Scientist: Our target is a bacterial ABM domain-containing protein, and the site spans a helical surface with neighbouring loop and strand residues. The binder is a nanobody.

The target sequence: MENETKYIISGEFKVKAEYRQTLIEMSLKLIPLSMQEAGCISYSFLEDKAREGHFLFFERWRSRKDIALHFDKPYFMSFANEFPNMIEGDATIEIHQITTTETV

The starting binder: QVKLEESGGGLVQAGGSLRLSCAASERLKSFYNMAWFRQAPGAEREFVAVISGSDGSTYYADSVKGRFTISRDNAKVTVYLQMNNLKREDTAVYFCAVGFLFDVEDTGSGYFYWGQGTQVTVSS

Colleague: All the structures and outcomes we discuss are computed, so they are plausible predictions that no measurement has verified. Numbering runs sequentially along each chain, not by an antibody scheme. Initially, the binder's CDR1 loop lies against the target from Phe83 to Ile93, while CDR3 mainly covers the stretch from Arg64 to Asn81.

Scientist: True or false: the Y32L variant binds less tightly than the starting design.

Colleague: False; it is predicted to bind more tightly, and becomes our working design. Both side chains rest on target Pro84. The smaller leucine may let the loops settle differently, as binder Lys29 and Tyr113 gain hydrogen bonds to the target backbone.

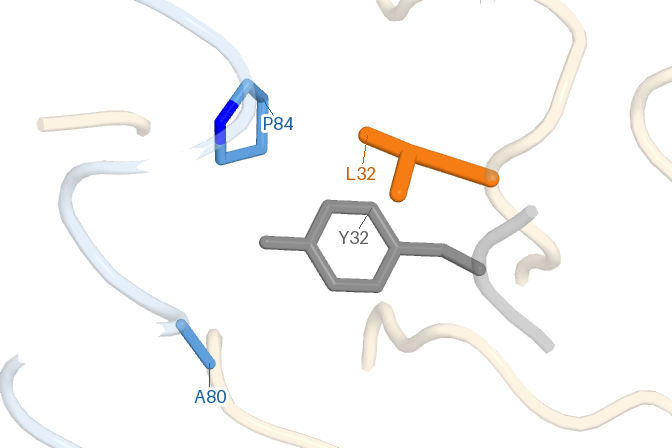
Y32L beside target Ala80 and Pro84, with the old side chain gray, the new one orange and target residues blue. Each close-up shows one of several predicted models, with close polar atoms joined by dashes; only those that persist from model to model count as bonds in the text.

Scientist: Does F100V, in CDR3, weaken binding?

Colleague: Yes, greatly, in the prediction. Phenylalanine nestles among target Phe76, Ala80, Phe83 and Ile93. Valine is probably too short to fill that hydrophobic patch, though the variant cannot be reliably placed on the target.

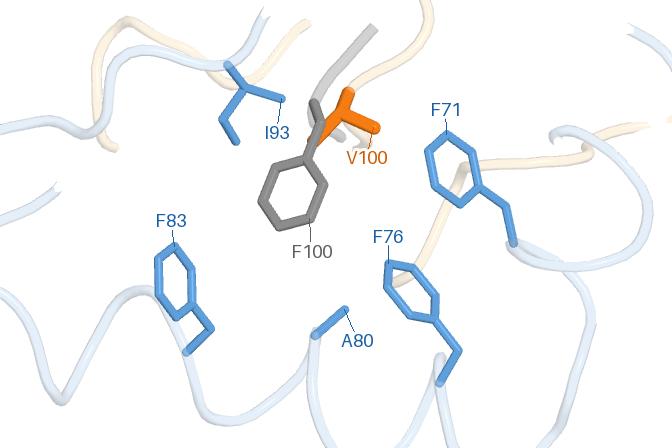
F100V with target Phe71, Phe76, Ala80, Phe83 and Ile93.

Scientist: Would D106Y bind better or worse than the working design?

Colleague: Better, as modelled, so it is kept. This CDR3 aspartate has no stable partner, whereas tyrosine lies against target Arg64, Lys65 and Ala68. The hydrocarbon stems of arginine and lysine can make a good bed for a ring. Binder Asp103 also forms a salt bridge with target Arg64.

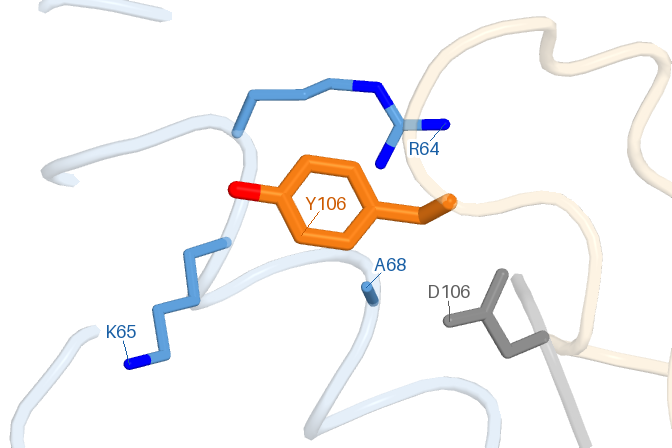
D106Y near target Arg64, Lys65 and Ala68, with the old binder laid onto the new pose.

Scientist: Does Y106R favour binding or disfavour it?

Colleague: The prediction disfavours it, so tyrosine stays. Arginine keeps none of the ring's packing, perhaps because target Arg64 and Lys65 repel another positive charge.

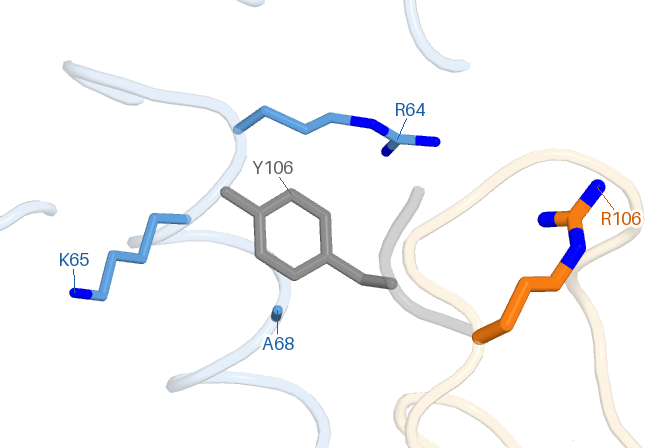
Y106R with target Arg64, Lys65 and Ala68.

Scientist: If the working design acquires S109D, which way would binding move?

Colleague: Steeply downward, by the prediction. This CDR3 serine hydrogen-bonds to the backbone of target Ala68. Aspartate loses that bond and brings a negative charge near target Asp72, which likely repels it. Binder Gly110 also loses its bond to that residue.

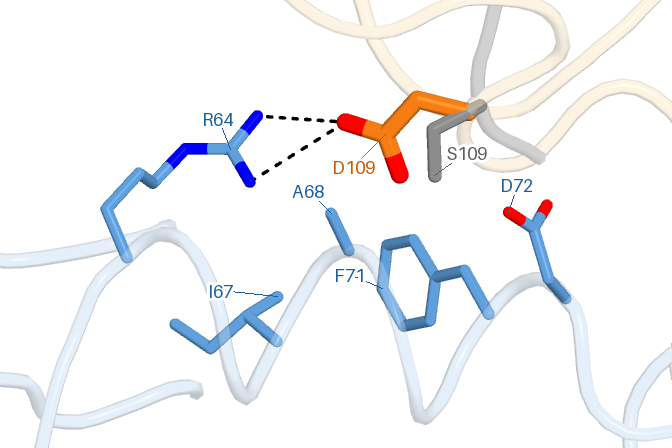
S109D with target Arg64, Ile67, Ala68, Phe71 and Asp72.

Scientist: True or false: T107P loosens binding.

Colleague: False; computed binding tightens, and the mutation is carried forward. Neither residue touches the target consistently, so contacts don't explain the gain. Proline might stiffen CDR3 in a useful shape.

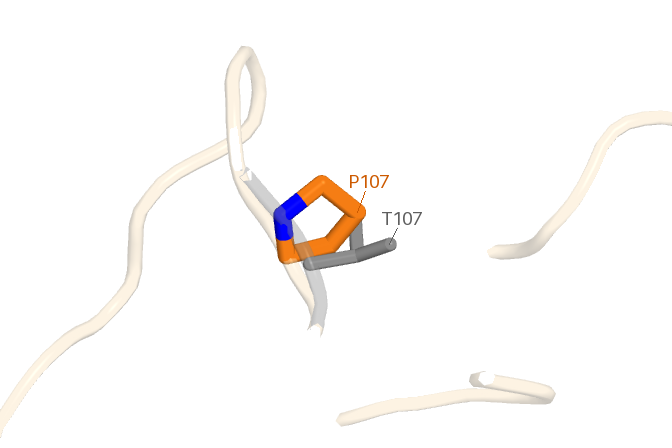
T107P, with no target residue close enough to be drawn.

Scientist: Back in CDR1, does F31W weaken binding?

Colleague: Yes, the predicted loss is large. Tryptophan meets the same target residues as phenylalanine: Phe83, Ile87, Asp90, Ala91 and Ile93. It hydrogen-bonds to Asp90, but the backbone bonds from binder positions 30 and 31 to that residue disappear, suggesting that its bulk displaces the loop.

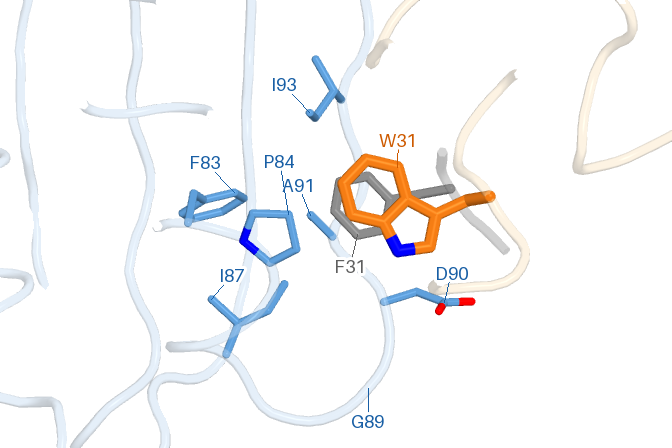
F31W among target Phe83, Ile87, Asp90, Ala91 and Ile93.

Scientist: Would the F102H variant bind better or worse?

Colleague: Worse, as computed. This CDR3 phenylalanine has no lasting target contact, and histidine only grazes target Arg64. Binder Phe100 loses touch with target Phe71, so the effect may be indirect, but the cause is unclear.

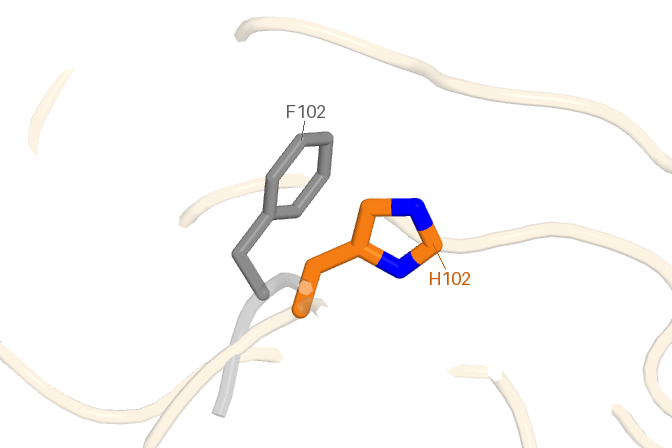
F102H, with no target residue near enough to appear.

Scientist: Does Y106F favour binding or disfavour it?

Colleague: Neither, the prediction suggests, and we retain tyrosine. Phenylalanine covers target Arg64, Lys65 and Ala68 just as tyrosine does, so the hydroxyl seems dispensable.

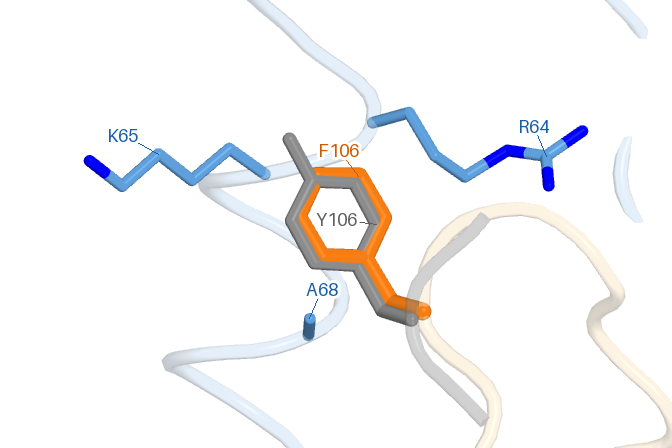
Y106F beside target Arg64, Lys65 and Ala68.

Scientist: Suppose the working design takes on Y111L. Where does binding go?

Colleague: It is expected to fall sharply. Both residues merely brush target Met77, so direct contact explains little. The tyrosine may support CDR3's shape, since binder Phe100 again parts from target Phe71.

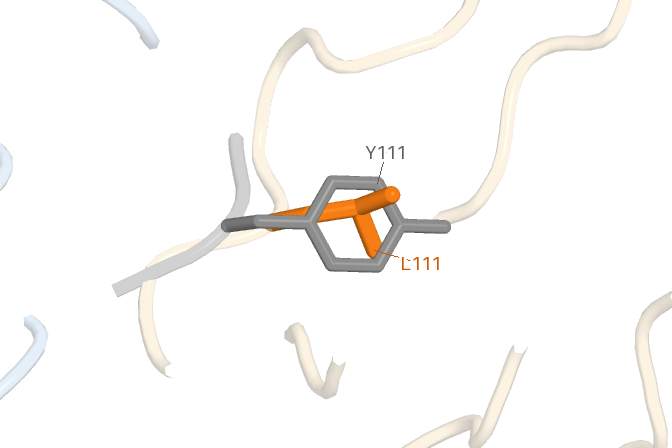
Y111L, with no target residue within drawing distance.

Scientist: True or false: F112W binds less tightly than the working design.

Colleague: True, as modelled. This CDR3 phenylalanine sits on target Ala80 and Pro84, while tryptophan shifts to Met77, Ala80 and Asn81. It may crowd out binder Tyr113, which loses its packing and hydrogen bond with target Asn81.

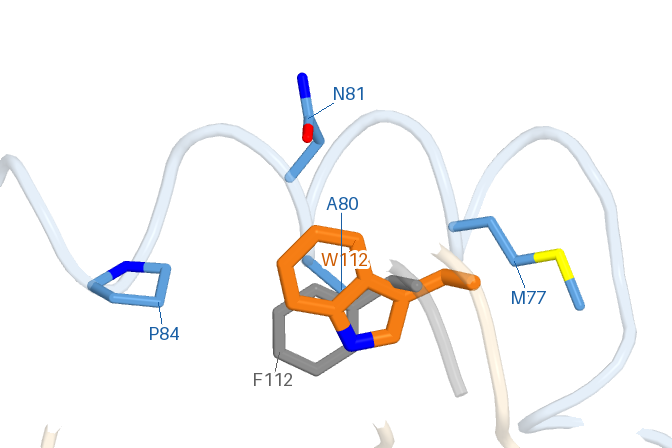
F112W with target Met77, Ala80, Asn81 and Pro84.

Scientist: Does Y106L weaken binding?

Colleague: Yes, it is predicted to. Leucine still reaches target Arg64, Lys65 and Ala68. Given the phenylalanine trial, a flat ring probably fits this surface better than a branched side chain.

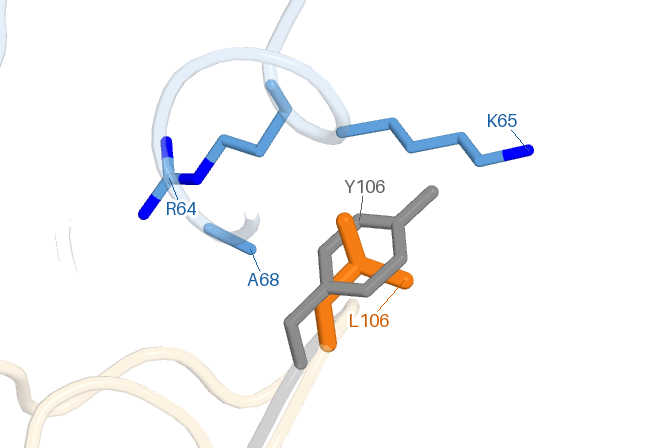
Y106L against target Arg64, Lys65 and Ala68.

Scientist: Would G110M bind better or worse?

Colleague: Far worse, in the prediction. This CDR3 glycine hydrogen-bonds through its backbone to target Asp72. Methionine gives that up and leans on target Phe71, which binder Phe100 no longer touches. Binder Ser109 also leaves target Ala68, as though the added side chain pries the loop away.

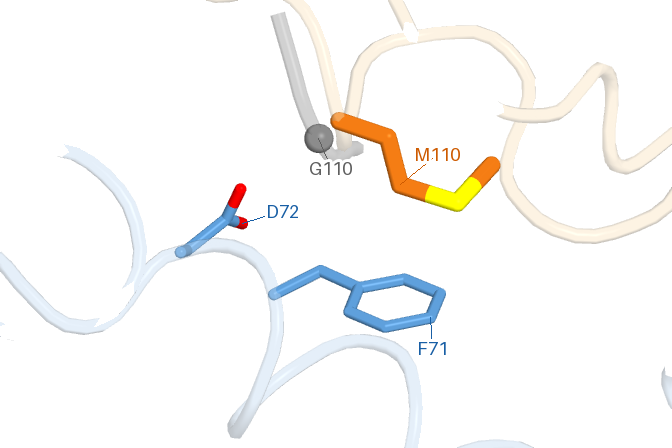
G110M near target Phe71 and Asp72.

Scientist: Does F31I favour binding or disfavour it?

Colleague: It strongly disfavours it, as computed. Isoleucine keeps the backbone bond to target Asp90 but no longer reaches target Ile87 or Ile93. Taken with the tryptophan trial, this suggests a hydrophobic patch that closely fits phenylalanine.

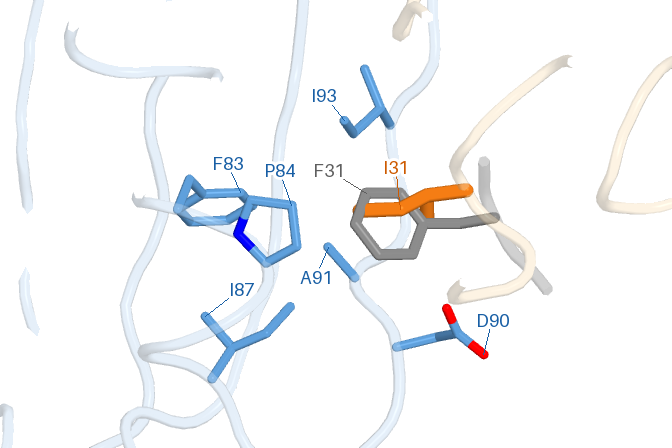
F31I with target Phe83, Pro84, Ile87, Asp90, Ala91 and Ile93.

Scientist: With F100W, which direction would binding move?

Colleague: Downward, the prediction says. Both rings touch target Phe71, Phe76, Ala80, Phe83 and Ile93. However, binder Leu32 leaves target Pro84, and binder Lys29 and Ser109 each lose a hydrogen bond to the target backbone, so the larger ring may nudge both loops out of place.

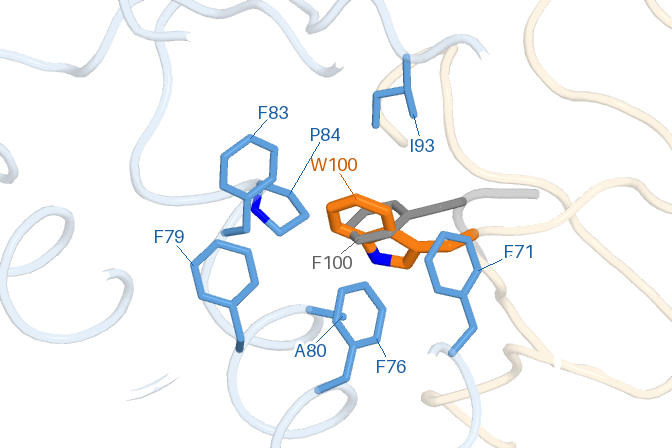
F100W among target Phe71, Phe76, Ala80, Phe83 and Ile93.

Scientist: True or false: K29F, in CDR1, loosens binding.

Colleague: True, by a wide predicted margin. Lysine hydrogen-bonds to the target backbone at Ile87 and Gly89. Phenylalanine touches target Pro84, Gly89 and Asp90, but its ring cannot donate those bonds, and packing apparently doesn't compensate.

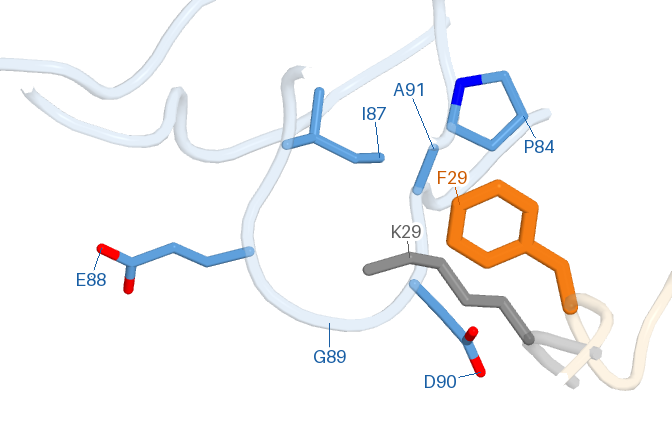
K29F alongside target Pro84 and Ile87 through Ala91.

Scientist: Does G110L weaken binding?

Colleague: Yes, severely, as modelled. Leucine contacts target Phe71 and Phe76, binder Phe100 loses both, and glycine's bond to target Asp72 is gone. As with methionine, there seems to be no room for bulk.

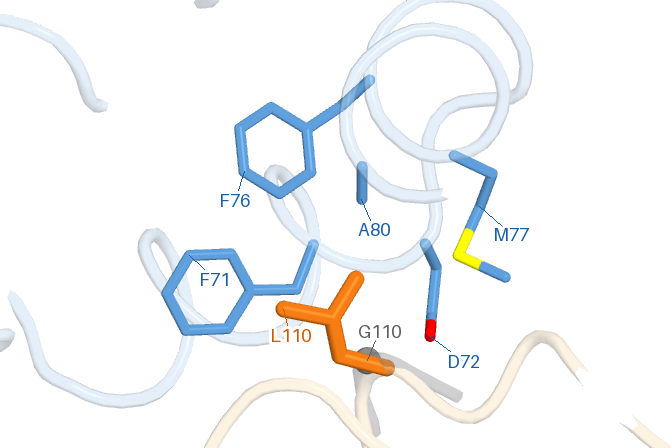
G110L with target Phe71, Asp72, Phe76, Met77 and Ala80.

Scientist: Would the reversion L32Y bind better or worse than the working design?

Colleague: It is expected to bind far worse. Tyrosine still meets target Pro84, but binder Phe112 loses that partner and binder Phe100 loses target Phe71. This agrees with the first trial: leucine seems to suit the surrounding loops better.

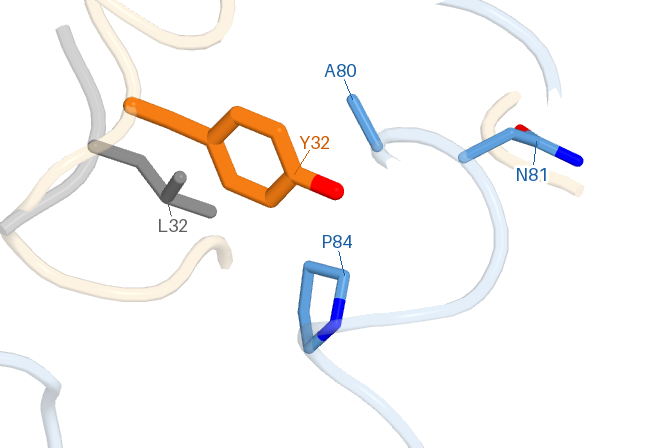
L32Y beside target Ala80, Asn81 and Pro84.

Scientist: Does Y113W, in CDR3, favour binding or disfavour it?

Colleague: It is predicted to favour it, and the mutation is kept. Tyrosine rests on target Asn81 and hydrogen-bonds to its backbone. Tryptophan retains a backbone bond, adds one to the Asn81 side chain and lies against target Pro84. Its broader ring plausibly spans this partly polar surface better.

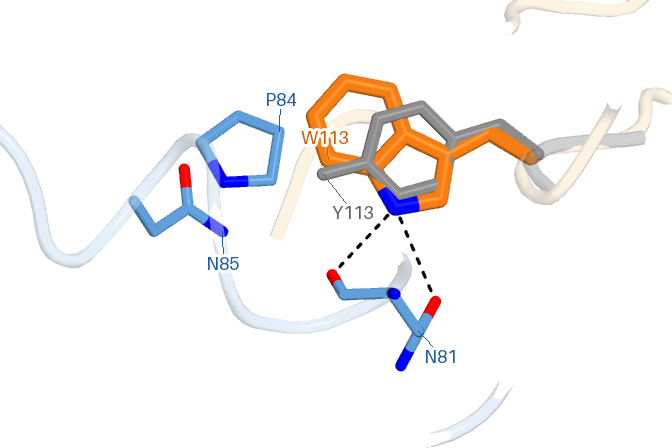
Y113W with target Asn81, Pro84 and Asn85.

Scientist: Which design comes out best overall?

Colleague: Y32L+D106Y+T107P+Y113W, which is predicted to bind far better than the start, with a confidently modelled interface.

Its sequence: QVKLEESGGGLVQAGGSLRLSCAASERLKSFLNMAWFRQAPGAEREFVAVISGSDGSTYYADSVKGRFTISRDNAKVTVYLQMNNLKREDTAVYFCAVGFLFDVEYPGSGYFWWGQGTQVTVSS

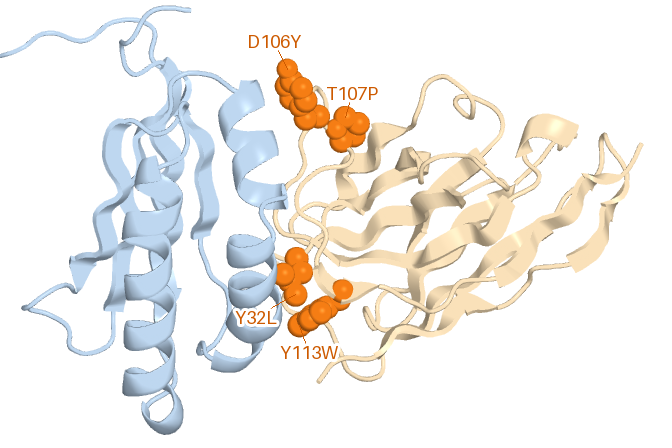
The whole final complex, with the target pale blue, the binder pale orange and side chains that differ from the start as orange spheres.

Scientist: What does this target want from a binder?

Colleague: The predictions favour phenylalanines at binder positions 31 and 100, sized to the hydrophobic patch around target Phe83 and Ile93. Around them, they favour leucine at 32, phenylalanine at 112 and tryptophan at 113 against target Pro84, and an aromatic ring at 106 over target Arg64 and Lys65. Binder Lys29 supplies hydrogen bonds to the target backbone, while Ser109 and Gly110 keep the loop small and uncharged beside target Asp72. Binder Phe102, Pro107 and Tyr111 are preferred despite little direct contact. The predictions argue against resizing the central rings, adding bulk at 110, or placing like charges near target Arg64, Lys65 or Asp72.